User: The target is uracil phosphoribosyltransferase from Chaetoceros: MVSEHPILSHKISILRSSSTEPQSFRTVLRELTFHLGYEATSKLTTKPTPLTVPMGLDHVEATGATLAEKVALIPILRSGLGMVDSMLELVPKAAVHHIGMYRRDMMPVQYYNRLPRKCEADVAYILDPLIATSNTVMSVIGILKKWGVEKIHVVAVIASEEGITNLASTHPDVKITVGTIDKELTKDGNIFPGVGDAGDRLFGTPLIEDEEELMHPSKRRKSSADYTATK

The starting nanobody, numbered sequentially along its chain, is: QVQLVESGGGLVQPGGSLRLSCAASRSIRGFVFMGWYRQAPGKERESVASHVVGLPPDYADSVKGRFTISRDNAKNTVYLQMNSLKPEDTAVYYCTTVNERTKRMSWGQGTQVTVSS

Reply: All structures and outcomes here are computed predictions, with no experimental test behind them.

User: Is binding preserved with nanobody mutations aspartate 58 to threonine and methionine 105 to glycine?

Reply: No, predicted binding is reduced, so the starting design remains the running best. Binder Asp58 rests against target Tyr112 and Arg114, and binder Met105 against target Tyr102. The variant has no reliable pose, though glycine presumably gives up the Tyr102 contact.

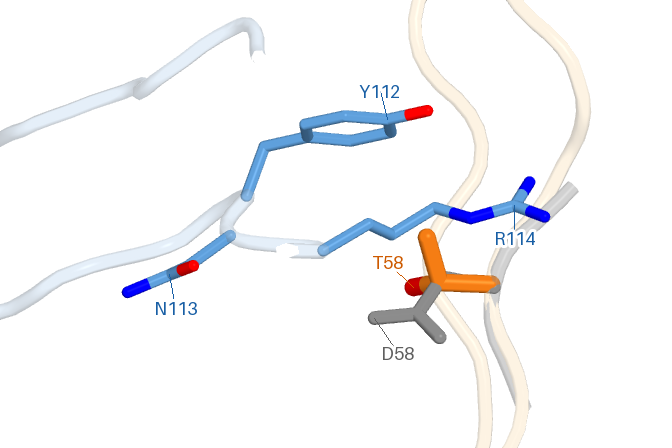
Aspartate 58 to threonine, with the old side chain gray, the new one orange, and target Tyr112, Asn113 and Arg114 blue. Throughout, dashed lines are the polar contacts of just the one model drawn; the text follows the consensus of the predictions, so the two can differ.

User: How does aspartate 58 to threonine with glutamate 100 to aspartate compare with the running best?

Reply: It is predicted to bind about equally and isn't kept. Binder Thr58 retains the packing. Binder Asp100 trades a hydrogen bond to target Tyr111 for a salt bridge and hydrogen bond with target Arg78, but approaches the target's like-charged Asp197. Binder Pro56 and Pro57 lose their contacts, so gains and losses may cancel.

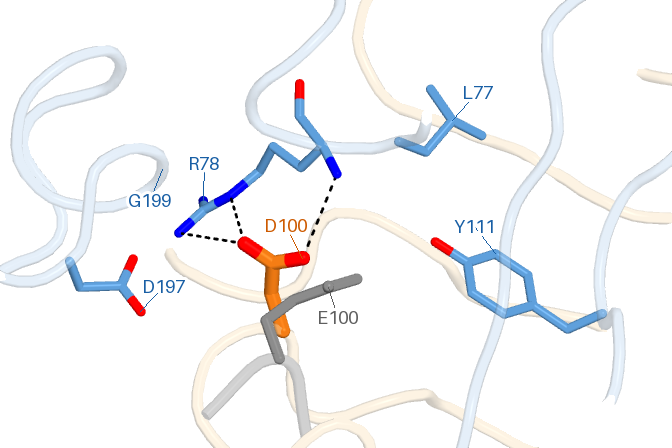
Glutamate 100 to aspartate, near target Arg78, Tyr111 and Asp197.

User: Verdict on glycine 30 to tryptophan plus proline 57 to tryptophan?

Reply: Detrimental, by prediction. The original residues make backbone hydrogen bonds to target Arg78 and Arg114, respectively. Bulky rings may disturb these, but the variant can't be placed reliably.

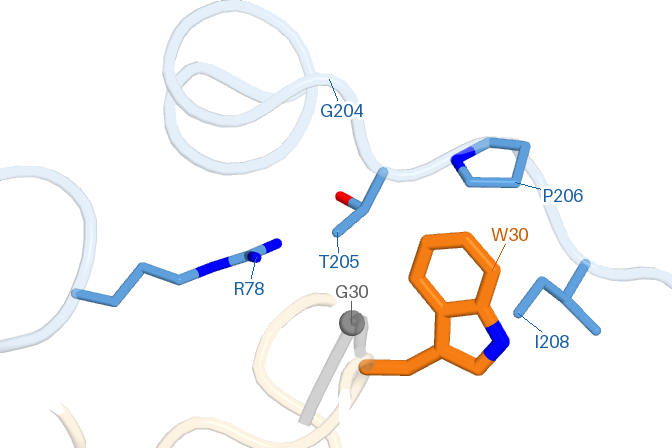
Glycine 30 to tryptophan, near target Arg78, Thr205 and Pro206.

User: Is arginine 29 to isoleucine with glycine 30 to lysine neutral?

Reply: Yes, it is predicted to be neutral, and the running best stands. Binder position 29 loses a glancing contact with target Thr205, while position 30 exchanges its hydrogen bond to target Arg78 for a salt bridge with target Glu211.

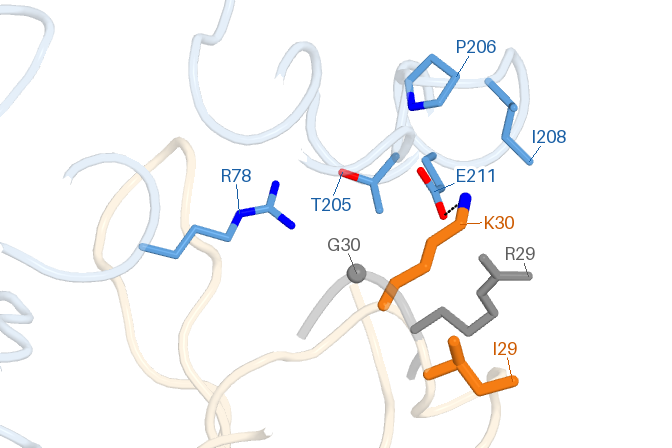
Arginine 29 to isoleucine and glycine 30 to lysine, near target Arg78, Thr205 and Glu211.

User: Does phenylalanine 33 to alanine with aspartate 58 to glutamate cost us anything?

Reply: Yes, predicted binding drops sharply, with no dependable pose. Binder Phe33 lies against target Tyr111, which alanine may be too short to reach. The longer glutamate could also fit poorly against target Tyr112 and Arg114.

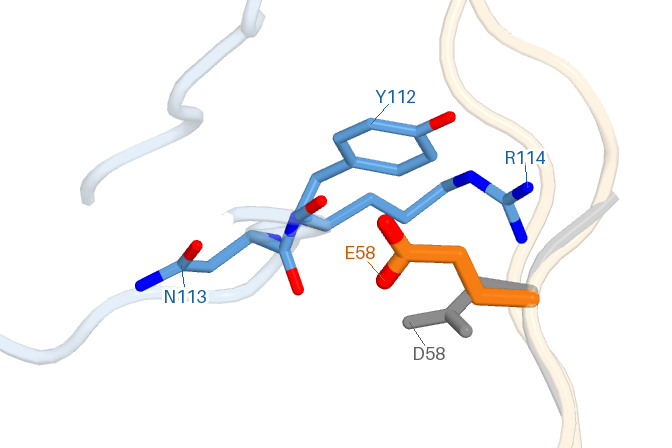
Aspartate 58 to glutamate, overlaid on the earlier pose near target Tyr112 and Arg114.

User: Does arginine 101 to lysine with methionine 105 to aspartate strengthen binding?

Reply: No, predicted binding gets much weaker, and the pose is uncertain. Binder Arg101 forms salt bridges with target Asp200 and Glu211 and a hydrogen bond to the target's Thr205 backbone. Lysine keeps the charge but may miss that geometry, while aspartate replaces nonpolar packing on target Tyr102 with a charge.

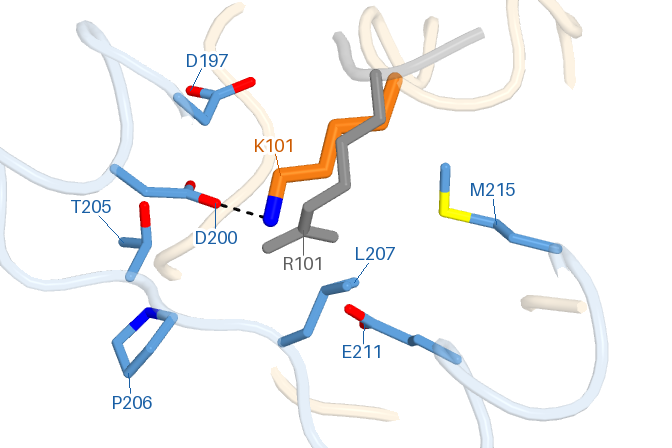
Arginine 101 to lysine, near target Asp200, Thr205 and Glu211.

User: Is binding preserved with phenylalanine 33 to leucine and valine 52 to isoleucine?

Reply: No, it is predicted to be greatly reduced. Binder Phe33 touches target Tyr111, and binder Val52 touches target Leu77 and Tyr112. Both replacements stay hydrophobic and no trustworthy pose emerges, so the contacts don't explain the loss.

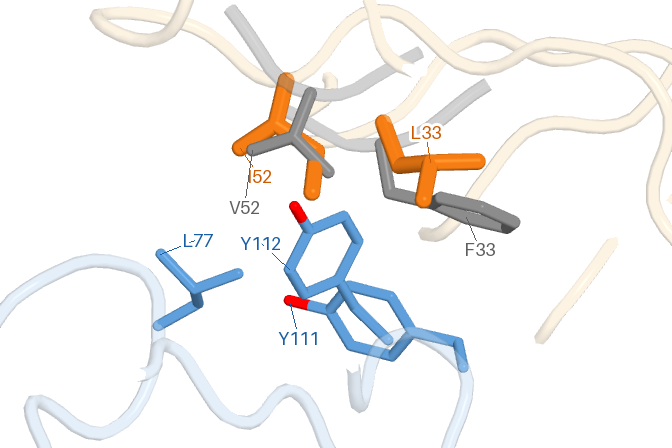
Phenylalanine 33 to leucine and valine 52 to isoleucine, near target Leu77, Tyr111 and Tyr112.

User: Describe how the variant with leucine 55 to glutamate and arginine 101 to leucine binds.

Reply: It is expected to bind far more weakly than the running best, without a clear pose. Glutamate brings charge to where binder Leu55 nestles against target Leu77, His98 and Tyr112, and leucine cannot make arginine's salt bridges. Either could be responsible.

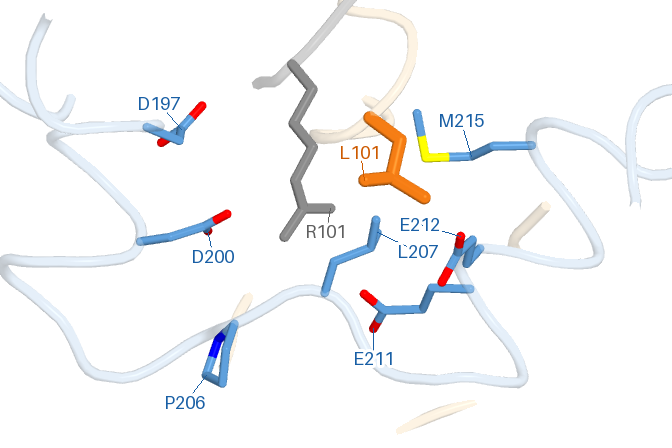
Arginine 101 to leucine, overlaid on the earlier pose near target Asp200, Leu207 and Glu211.

User: Verdict on glycine 30 to leucine plus valine 32 to phenylalanine?

Reply: Strongly beneficial in the predictions, making this the running best. Binder Val32 touches only target Arg78, whereas the ring also reaches target Leu77 and Leu81, plausibly covering a hydrophobic patch. Binder Leu30 makes no lasting contact, losing glycine's hydrogen bond, while binder Asp58 gains one to the target's Asn113 backbone.

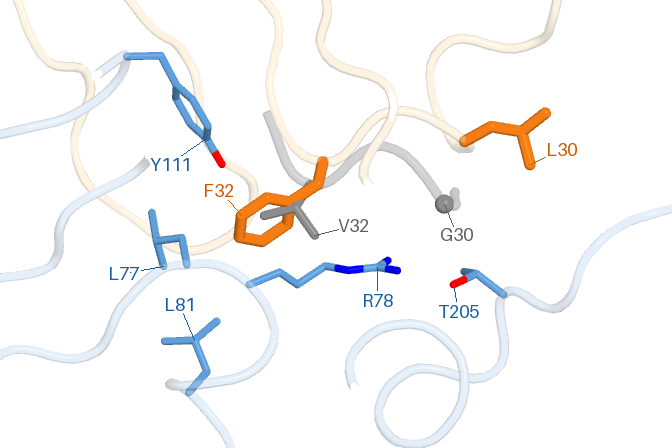
Glycine 30 to leucine and valine 32 to phenylalanine, near target Leu77, Arg78 and Leu81.

User: Is leucine 30 to glycine with phenylalanine 33 to valine neutral?

Reply: No, it brings a large predicted gain and becomes the running best, retaining binder Phe32. Binder position 30 has no stable contact either way, and valine meets target Tyr111 as phenylalanine does, so the contacts leave the gain unexplained.

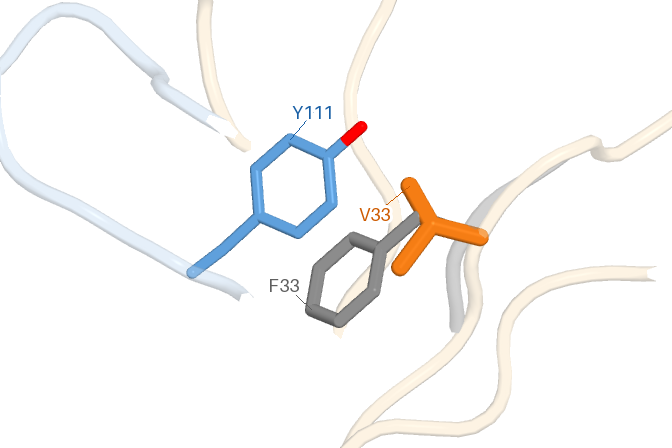
Phenylalanine 33 to valine, beside target Tyr111.

User: Does leucine 55 to phenylalanine with proline 56 to glycine cost us anything?

Reply: Yes, much of the predicted binding is lost, and the pose is unresolved. A ring may crowd target Leu77, His98 and Tyr112. Glycine may loosen the loop where binder Pro56 makes a backbone hydrogen bond to target Tyr112 and leans on target Arg114.

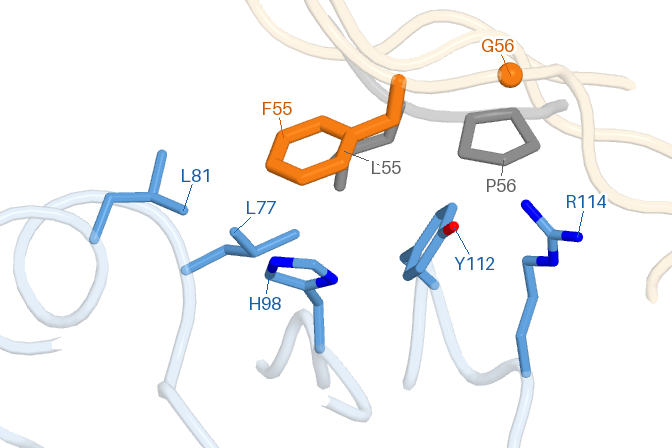
Leucine 55 to phenylalanine and proline 56 to glycine, near target His98, Tyr112 and Arg114.

User: Does phenylalanine 32 to asparagine with valine 98 to phenylalanine strengthen binding?

Reply: No, modelled binding gets far weaker, with no reliable placement. Polar asparagine probably suits target Leu77 and Leu81 poorly, and a ring may not fit where binder Val98 meets target Tyr102 and Tyr111.

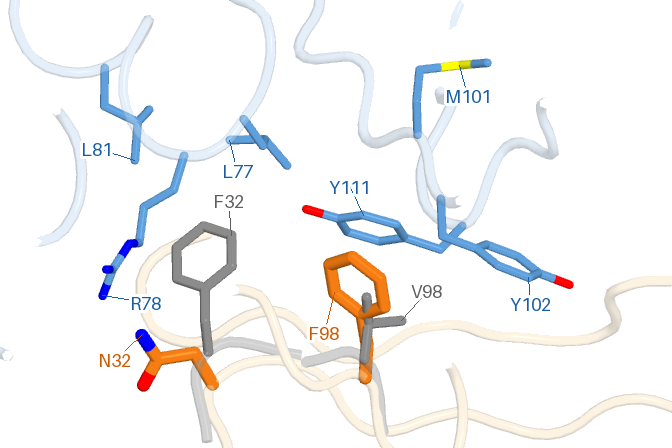
Phenylalanine 32 to asparagine and valine 98 to phenylalanine, near target Leu77, Leu81, Tyr102 and Tyr111.

User: Is binding preserved with aspartate 58 to leucine and lysine 103 to arginine?

Reply: No, predicted binding falls steeply. Binder Leu58 still touches target Tyr112 but loses target Asn113 and Arg114, and binder Val52 leaves target Leu77. These losses may outweigh the new arginine's added contacts with target Met101 and Tyr102.

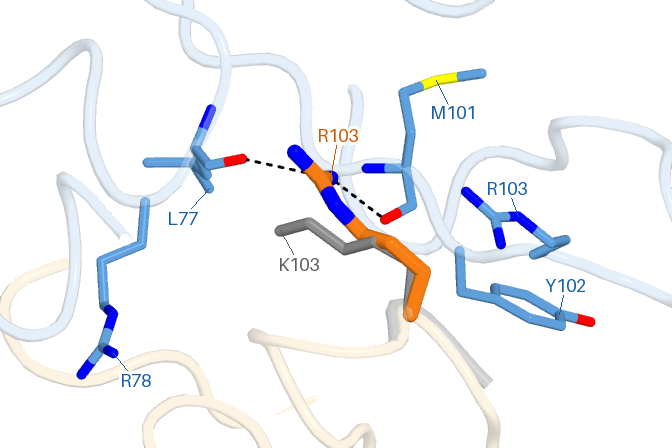
Lysine 103 to arginine, near target Leu77, Met101, Tyr102 and Arg103.

User: How does leucine 55 to tyrosine with arginine 104 to aspartate compare with the running best?

Reply: It is predicted to bind much more weakly. Aspartate should relieve the repulsion between binder Arg104 and target Arg103, yet no convincing pose results. Tyrosine may be too large for leucine's place against target Leu77, His98 and Tyr112, though neither mutation is isolated.

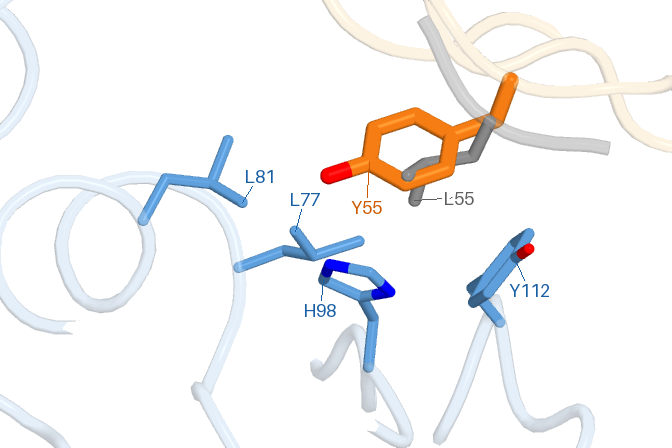
Leucine 55 to tyrosine, near target Leu77, His98 and Tyr112.

User: Verdict on phenylalanine 32 to valine plus proline 57 to leucine?

Reply: Strongly detrimental, as computed, with the pose in doubt. Valine likely surrenders the ring's reach to target Leu77 and Leu81, and losing proline may unsettle the backbone hydrogen bond to target Arg114.

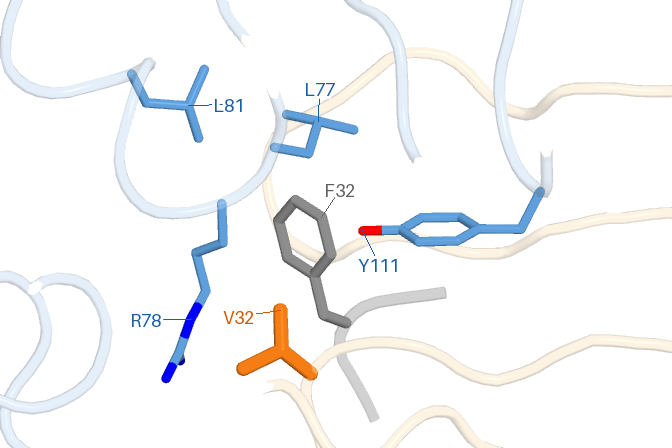
Phenylalanine 32 to valine, near target Leu77, Arg78 and Leu81.

User: Is arginine 101 to tyrosine with lysine 103 to aspartate neutral?

Reply: No, it is predicted to be very detrimental, and the pose shifts. Binder Tyr101 still touches target Leu207 but loses the bonds to target Asp200 and Thr205. Binder Lys103 hydrogen-bonds to the backbones of target Leu77 and Arg103, whereas aspartate only grazes target Tyr102 and Arg103.

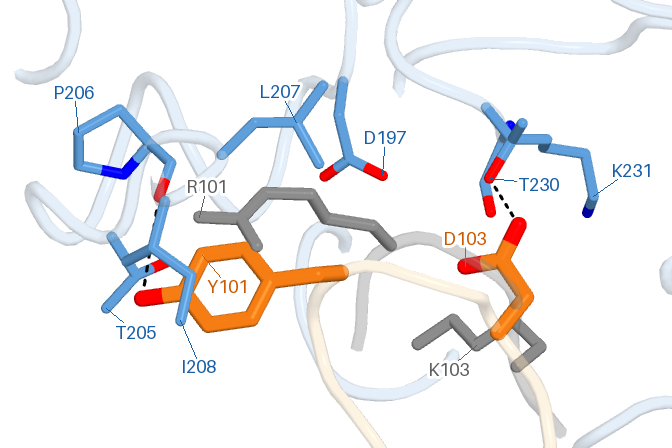
Arginine 101 to tyrosine and lysine 103 to aspartate, with the old binder overlaid on the new pose near target Asp197, Thr205 and Leu207.

User: Does aspartate 58 to phenylalanine with methionine 105 to valine cost us anything?

Reply: Yes, the predicted loss is large, despite added contacts. Binder Phe58 spreads across target Tyr111 through Arg114, and binder Tyr37 joins Val105 against target Tyr102. The hydrogen bond to target Asn113 disappears, as does binder Val52's contact with target Leu77, and these may matter more.

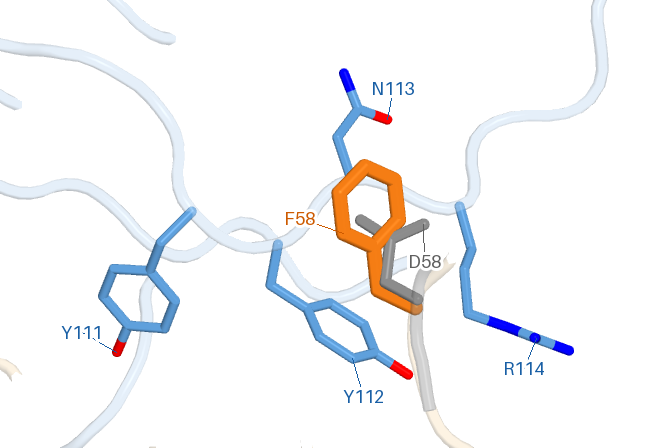
Aspartate 58 to phenylalanine, near target Tyr111, Tyr112, Asn113 and Arg114.

User: Which design is best overall?

Reply: The one carrying valine 32 to phenylalanine and phenylalanine 33 to valine, predicted to bind far better than the start: QVQLVESGGGLVQPGGSLRLSCAASRSIRGFFVMGWYRQAPGKERESVASHVVGLPPDYADSVKGRFTISRDNAKNTVYLQMNSLKPEDTAVYYCTTVNERTKRMSWGQGTQVTVSS

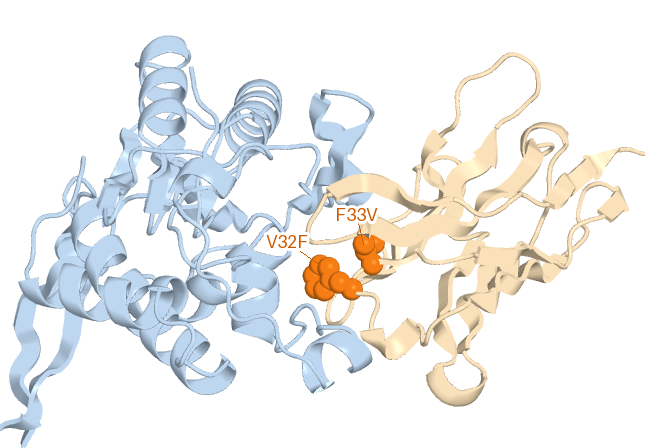
The final complex, with the target pale blue, the binder pale orange, and side chains that differ from the start as orange spheres.

User: What does this target want from a binder?

Reply: In CDR1, the predictions favor phenylalanine at 32 against target Leu77, Arg78 and Leu81, with valine at 33 against target Tyr111. In CDR2, they favor aliphatic Val52 and Leu55 against target Leu77 and Tyr112, prolines at 56 and 57, and Asp58 bonding to the target's Asn113 backbone. In CDR3, they favor nonpolar Val98 and Met105 on target Tyr102, Arg101 paired with target Asp200, and Lys103 bonding to the target's backbone.

Because the mutations come in pairs, these preferences are inferences. The predictions disfavor variants with rings at binder positions 55, 58 or 98, small residues at 32, or replacements for Arg101 or either proline. They also disfavor adding contacts at the expense of the existing CDR2 fit.